# Replacements in a nanobody modelled against a YCII-related protein

The target was a YCII-related domain-containing protein from Microbacteriaceae, possibly a single domain of it.

Target sequence: MSNFVLAFRSKPDVMATEEEISDWNAWFQKLGGSVVDKGNRIGEVTLLGEGAGANQISGYSVIDASDFSGAVEIAKGCPGLKYGGSVEVGQPIAM

Starting nanobody (the binder), numbered sequentially along the chain: QVQLQESGGGLVQPGGSLRLSCAASGTDGTLYLLGWYRQAPGKERELVASIYYNGKTKYAESVEGRFTISRDNVKNTLYLQMNSLKPEDTAMYYCRDFWSDSWGQGTQVTVSS

Folding the sequences together gives this model.
Amino acid sequence: MSNFVLAFRSKPDVMATEEEISDWNAWFQKLGGSVVDKGNRIGEVTLLGEGAGANQISGYSVIDASDFSGAVEIAKGCPGLKYGGSVEVGQPIAM
Amino acid sequence: QVQLQESGGGLVQPGGSLRLSCAASGTDGTLYLLGWYRQAPGKERELVASIYYNGKTKYAESVEGRFTISRDNVKNTLYLQMNSLKPEDTAMYYCRDFWSDSWGQGTQVTVSS
Repeated sequence: MSNFVLAFRSKPDVMATEEEISDWNAWFQKLGGSVVDKGNRIGEVTLLGEGAGANQISGYSVIDASDFSGAVEIAKGCPGLKYGGSVEVGQPIAM
Repeated sequence: QVQLQESGGGLVQPGGSLRLSCAASGTDGTLYLLGWYRQAPGKERELVASIYYNGKTKYAESVEGRFTISRDNVKNTLYLQMNSLKPEDTAMYYCRDFWSDSWGQGTQVTVSS
């Protein structure tokens, strides 16, 4: 089992509705012990440098998975994907 | 864990006003979305108003123009100013943090002539 970072991204200036929040809570409950750090929603964002796409960071979590493909399979269930969001899956590398 | 405690309920005459408060504890961070719900006897609990961390609000049609939701992010406190109260506003009022799905124990509001 390894830790993987999930960086959630969504459209600027669009707040998560009660329905979306409910979907997020249900998803985290389903993941259960695979959640290492549920993380936080992110409010104000400022981009420094060049960015990609229209979505911006809106939250993060850390999960356990057996490997990178397992982490990607978990991330595919992320509710943000249904609401126009995206998710980046990253493997932390020791510095 | 987020813990919520309401206060400010009571008995008031029709046309009167009350201000409800909800103190949040168990967190150092700003809560994303907070709301007031109410439940009258024999009815289902209903959303009255909600407010995001940045001040954006939403109201039930039945209270719009009469109730004002607000929050103080420094004190982690949620408010509901209730004006022009009607008998149909009689209910137990609950505050909620949507992300943690935490609820207060409620404060009774009774509007009676």

All structures and binding outcomes described here were computed, and none was measured.

## CDR1 and CDR2 at the target loop containing M15

In trial 1, the model output for Y52M, in CDR2, was impaired binding to the target. Binder Y52 had packed against target M15 and formed a hydrogen bond with the backbone of target A16. Methionine kept the packing but lost the bond, and the binder shifted. Binder L33, Y37 and N54 found new contacts with target M15, E18 and D13, respectively, while binder Y32 lost its hold on M15 and A16. A ring bearing a hydrogen-bond donor probably fixed this loop in a way that a flexible, nonpolar side chain could not. The starting design remained the parent, the best design so far and the basis for the next trial.

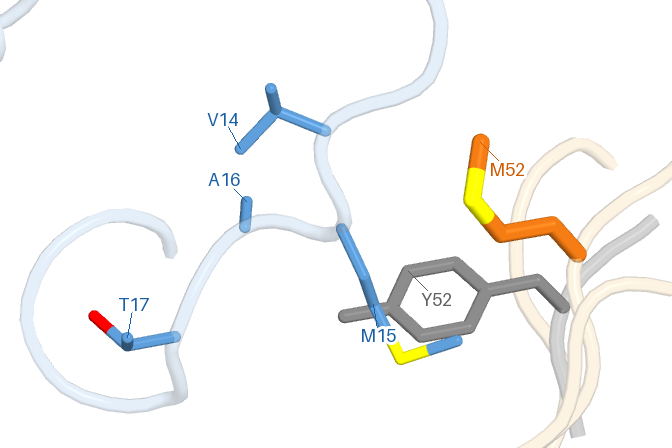
Binder replacement Y52M beside target V14, M15, A16 and T17, with the old side chain in gray, the new one in orange and target residues in blue. Dashes in these pictures mark polar contacts in a single prediction; the discussion ignores those that don't recur across predictions.

In trial 2, when Y32F was introduced into CDR1 of the parent, predicted binding was weakened. Binder Y32 had lain against target M15, A16, I21 and R41 and was hydrogen-bonded to the A16 backbone. Phenylalanine still touched M15, A16 and I21, but the hydrogen bond and the R41 contact disappeared. Because the two residues differ only by a hydroxyl group, that group appeared to matter, perhaps by holding the ring in position. Y32 was retained.

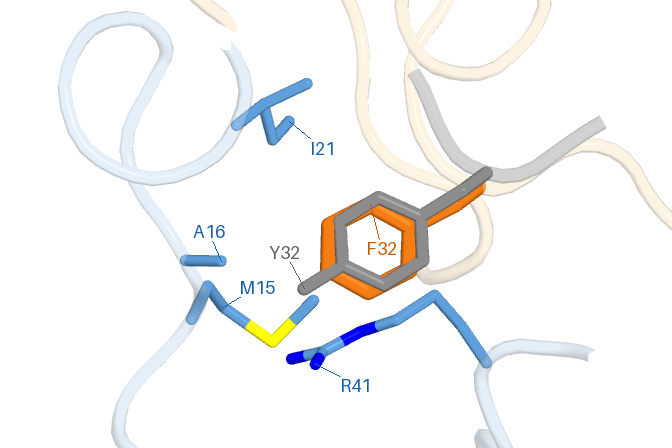
Binder replacement Y32F with target M15, A16, I21 and R41.

In trial 3, the binder with G29Y in CDR1 and Y52W in CDR2 was expected to bind the target more avidly than the parent. Binder G29 had made no persistent contact, whereas tyrosine reached target N40. W52 preserved the packing on target M15 and the bond to the A16 backbone, consistent with an indole offering both a broad nonpolar face and an NH donor. Nearby, binder L33 gained packing on target E18, binder S50 a hydrogen bond to E18, and binder N54 packing on M15. The gain could not be assigned to either replacement alone. Both were carried forward in the new parent.

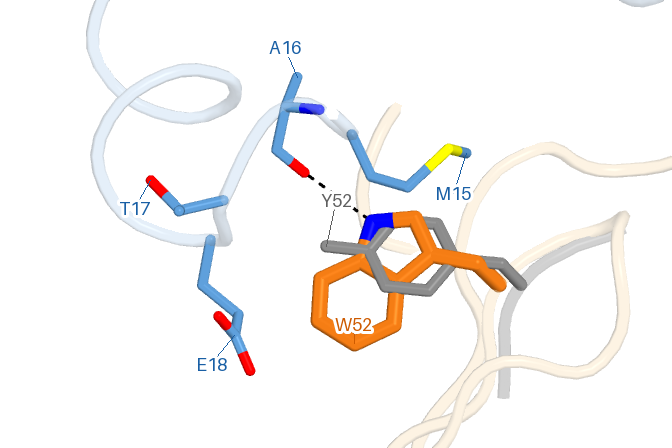
Binder replacement Y52W with target M15, A16, T17 and E18.

## The helical face at target E18 and I21

In trial 4, the model output for Y29E together with F98L, in CDR3, was impaired binding. Glutamate at binder position 29 did not maintain the contact with target N40. Binder F98 had packed on target E18 and I21, with a backbone hydrogen bond to target N25, and leucine retained only the E18 contact. Binder L33 and S50 also disengaged from E18. The binder seemed to sit less closely on the helix, although either replacement could have been responsible. Neither was kept.

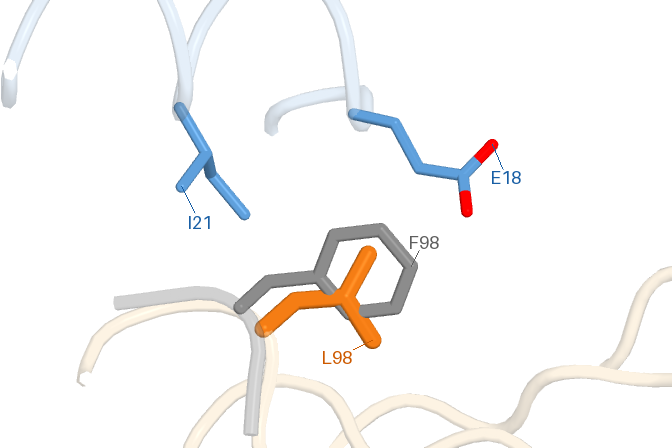
Binder replacement F98L with target E18 and I21.

In trial 5, when L33S in CDR1 and W99F in CDR3 were introduced together, predicted binding was greatly weakened. In the parent, binder L33 had packed on target E18 and I21, while binder W99 covered target I21, W24 and R41 and bonded to N25 through its backbone. The variant could not be placed reliably on the target, so its contacts were unknown. Both replacements removed nonpolar surface next to I21, a plausible cause of the loss, but their separate effects were not resolved. The parent was unchanged.

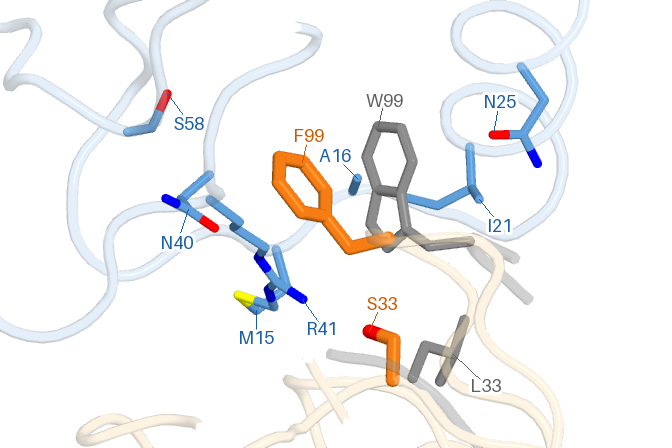
Binder replacements W99F and L33S with target M15, A16, I21, N25, N40, R41 and S58.

In trial 6, the binder with Y32Q was expected to bind far less avidly than the parent. Of the tyrosine's contacts with target M15, A16, I21 and R41, glutamine kept only a glancing touch on R41. The bond to the A16 backbone was lost, as were the contacts of binder L33 and S50 with target E18. Glutamine can donate hydrogen bonds, so polarity alone was evidently insufficient. The flat ring was probably needed to fill the space between the target's loop and helix, and Y32 stayed in place.

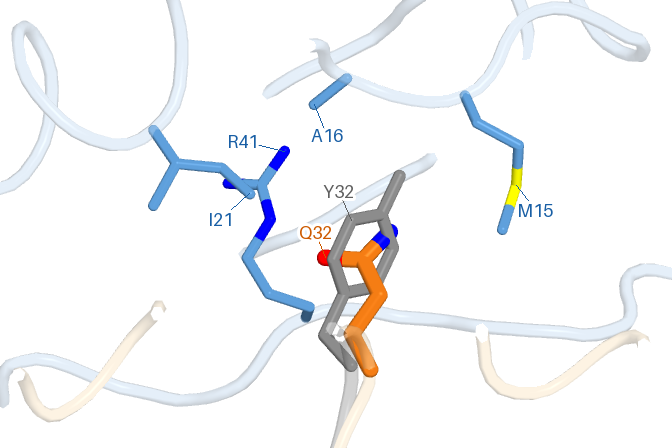
Binder replacement Y32Q with target M15, A16, I21 and R41.

## Polar contacts and the target loop from N40 to G43

In trial 7, the model output for Y29F combined with S50W, in CDR2, was impaired binding. Phenylalanine at binder position 29 packed on target N40, as tyrosine had. Tryptophan at position 50, however, only grazed target E18, to which serine had been hydrogen-bonded. A small hydroxyl plausibly suited this carboxylate better than a bulky ring did, though the paired replacements left that unproven. The variant was discarded.

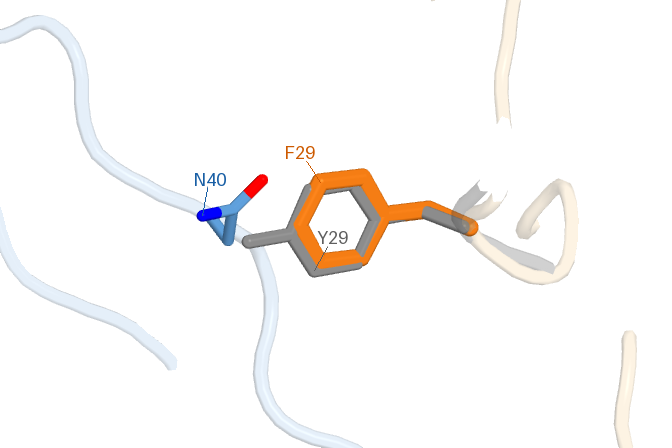
Binder replacement Y29F with target N40.

In trial 8, when Y32E and the CDR2 replacement K58H were introduced into the parent, predicted binding was greatly weakened. Binder E32 packed on target R41 and formed a salt bridge with it, but gave up the tyrosine's contacts with target M15, A16 and I21. Binder K58 had formed a salt bridge with target E18, whereas histidine, shorter and mostly uncharged, made no lasting contact. The hydrogen bond from binder S50 to E18 also disappeared. The new ion pair apparently did not offset these combined losses, and neither replacement was adopted.

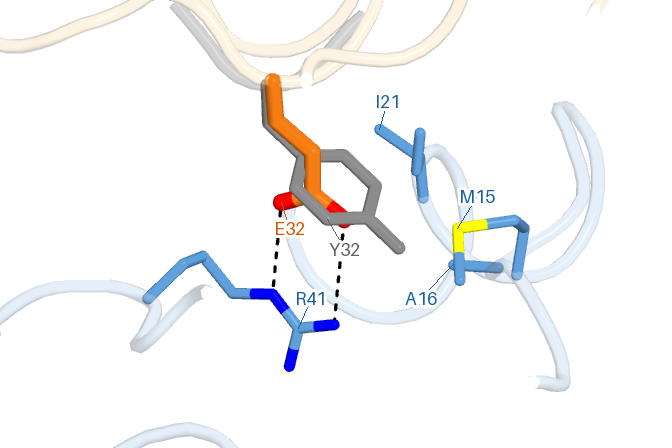
Binder replacement Y32E with target M15, A16, I21 and R41.

In trial 9, the binder with Y29P and the CDR2 replacement Y53F was expected to bind less avidly than the parent. Proline at binder position 29 lost the contact with target N40, while F53 packed on target M15 and G43 just as Y53 had. The visible change was therefore at position 29, where proline has little reach and may also have constrained CDR1. A cost from removing the Y53 hydroxyl could not be excluded. Both tyrosines were retained.

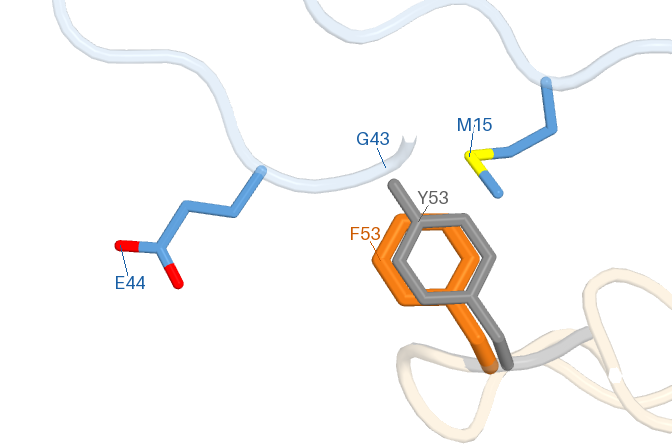
Binder replacement Y53F with target M15, G43 and E44.

In trial 10, the model output for Y32L with S50E was severely impaired binding. No dependable arrangement of the complex was obtained. Leucine at binder position 32 lacked both the ring that had packed between target M15 and I21 and the hydroxyl available to the A16 backbone. Glutamate at position 50 would have put a negative charge where serine had bonded to target E18. Either could have contributed, and the parent was kept.

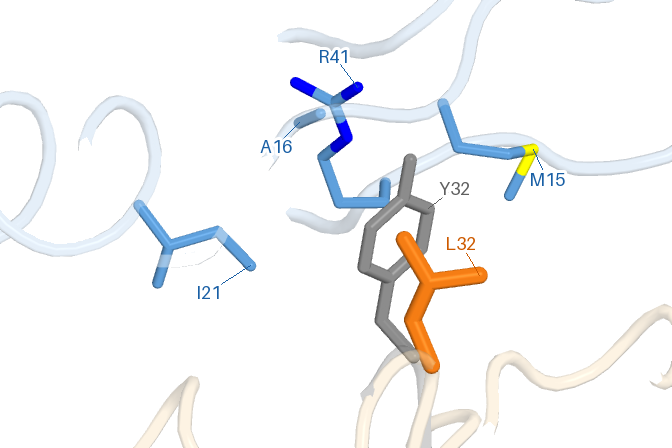
Binder replacement Y32L, laid onto the parent's pose, with target M15, A16, I21 and R41.

## CDR3 against target I21 and N25

In trial 11, when F98E was introduced into the parent, predicted binding was improved. Like phenylalanine, binder E98 packed on target E18 and I21, presumably through its methylene groups. It lacked the backbone hydrogen bond to target N25, however, and brought its negative charge close to that of E18. These contacts did not explain the improvement, although the result showed that the model did not require a ring here. F98E was carried forward, joining G29Y and Y52W in the parent.

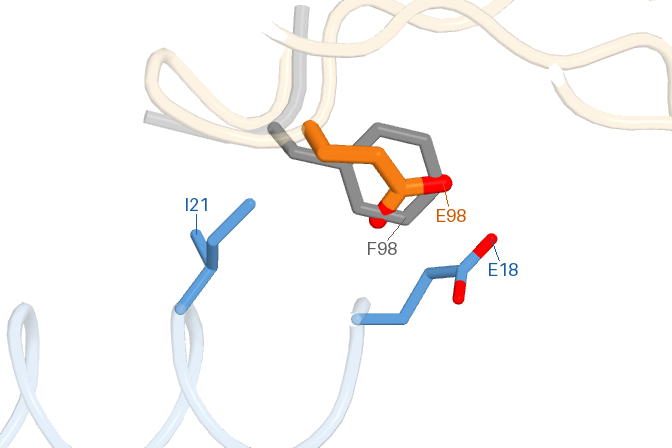
Binder replacement F98E with target E18 and I21.

In trial 12, the binder with W52L and W99R was expected to bind far less avidly than the parent. In this parent, binder W52 packed on target M15, A16 and T17 and bonded to the A16 backbone. Binder W99 packed on target I21, W24 and N25 and kept its backbone bond to N25. The variant had no reliable placement. Leucine offered no side-chain donor, and arginine would have set a charge against a largely nonpolar patch, so both parts of the interface may have suffered. The tryptophans were retained.

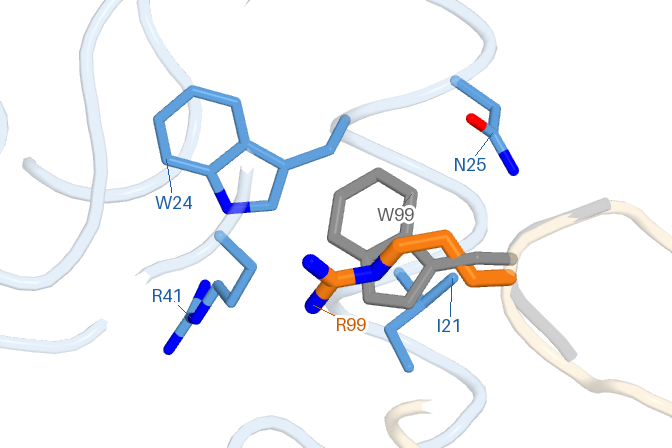
Binder replacement W99R, laid onto the parent's pose, with target I21, W24, N25 and R41.

## CDR1 and CDR2 between target M15 and R41

In trial 13, the model output for Y32N was severely impaired binding. This replacement alone left the model unable to position the binder with confidence. Asparagine was probably too short and polar to span target M15, I21 and R41 while reaching the A16 backbone, in keeping with the result for glutamine. It was not adopted.

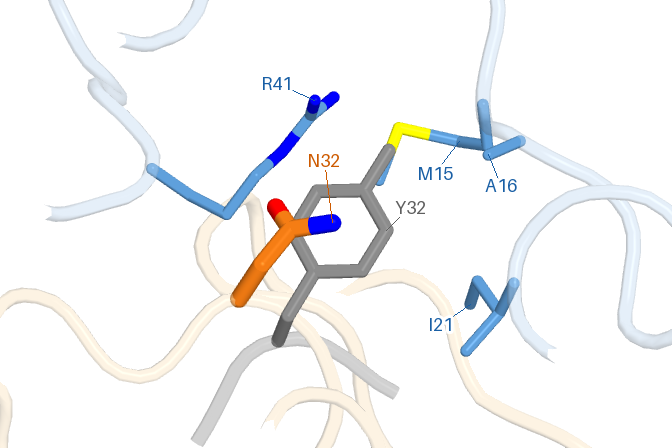
Binder replacement Y32N with target M15, A16, I21 and R41.

In trial 14, when Y29L and Y32K were introduced together, predicted binding was greatly weakened. The binder again took up no trustworthy position. The rings that had met target N40 and the M15, A16 and I21 patch were both gone, and lysine might also have been repelled by target R41. Given the earlier single replacements, the loss of binder Y32 could have sufficed, leaving the effect of Y29L unknown. The parent stood.

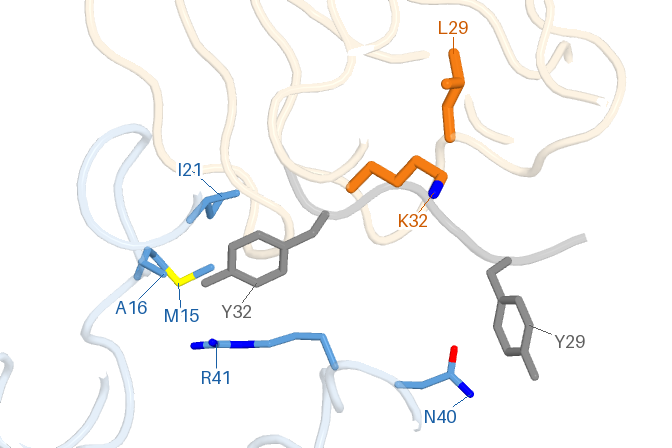
Binder replacements Y32K and Y29L, laid onto the parent's pose, with target M15, A16, I21, N40 and R41.

In trial 15, the binder with Y29H and the CDR2 replacement N54F was expected to bind far less avidly than the parent. Binder Y29 had packed on target N40, and binder N54 on target M15. With no convincing model of the variant complex, the cause remained uncertain. Phenylalanine might have crowded M15, already flanked by binder Y32, W52 and Y53, or the smaller histidine might have covered N40 poorly. Neither replacement was kept.

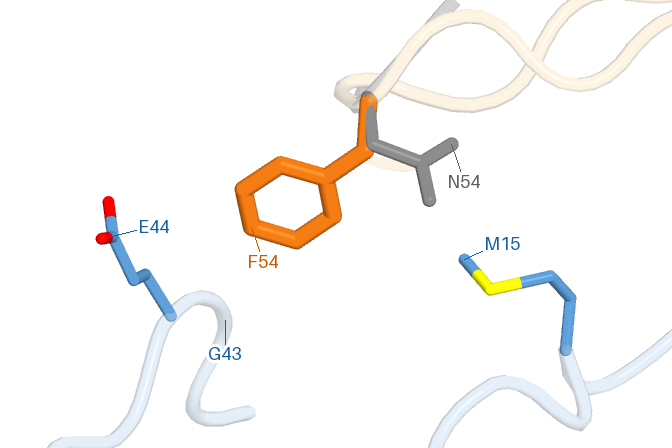
Binder replacement N54F, laid onto the parent's pose, with target M15, G43 and E44.

In trial 16, the model output for Y53R was severely impaired binding. Binder Y53 had packed on target M15 and G43, whereas arginine made no sustained contact with the target. A flat ring can rest against a methionine and the exposed backbone of a glycine, and a flexible, charged side chain probably could not substitute for it. Y53 was retained.

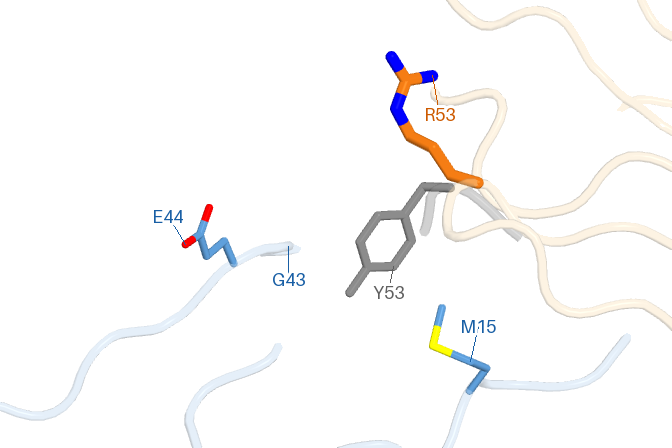
Binder replacement Y53R with target M15, G43 and E44.

## The resulting interface and the target's preferences

The best design overall was the parent from trial 11, carrying G29Y, Y52W and F98E. It was predicted to bind far better than the starting nanobody, and its interface was modelled with confidence.

Final sequence: QVQLQESGGGLVQPGGSLRLSCAASGTDYTLYLLGWYRQAPGKERELVASIWYNGKTKYAESVEGRFTISRDNVKNTLYLQMNSLKPEDTAMYYCRDEWSDSWGQGTQVTVSS

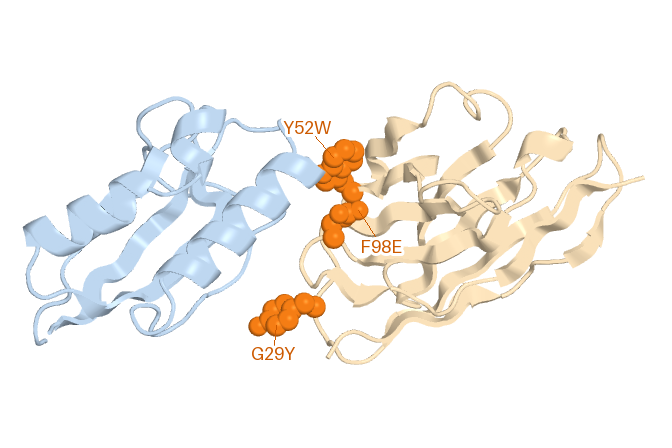
The whole final complex, with the target in pale blue, the binder in pale orange and the side chains that differ from the start as orange spheres.

The predictions favored aromatic side chains around target M15 and I21, together with hydrogen bonds to the A16 backbone. The evidence was clearest for binder Y32, where both ring and hydroxyl appeared necessary and every variant lacking the tyrosine fared worse. Position 52 was best served by a ring with a donor, tryptophan in the final design, and position 53 by a ring lying on target M15 and G43. Binder L33 and W99 supplied nonpolar cover for target I21, with W99 extending to W24 and N25, though each was replaced only alongside another residue.

Support for the surrounding positions also came mostly from paired replacements. The predictions favored binder Y29 against target N40, the compact N54 beside M15, and the small donor S50 and positive K58 facing E18. At position 98 they preferred glutamate to phenylalanine, for reasons the contacts did not reveal. They argued against exchanging the rings at 32, 52, 53 or 99 for aliphatic or charged side chains, against bulk or negative charge at 50, and against trading the packing of Y32 for a salt bridge to target R41.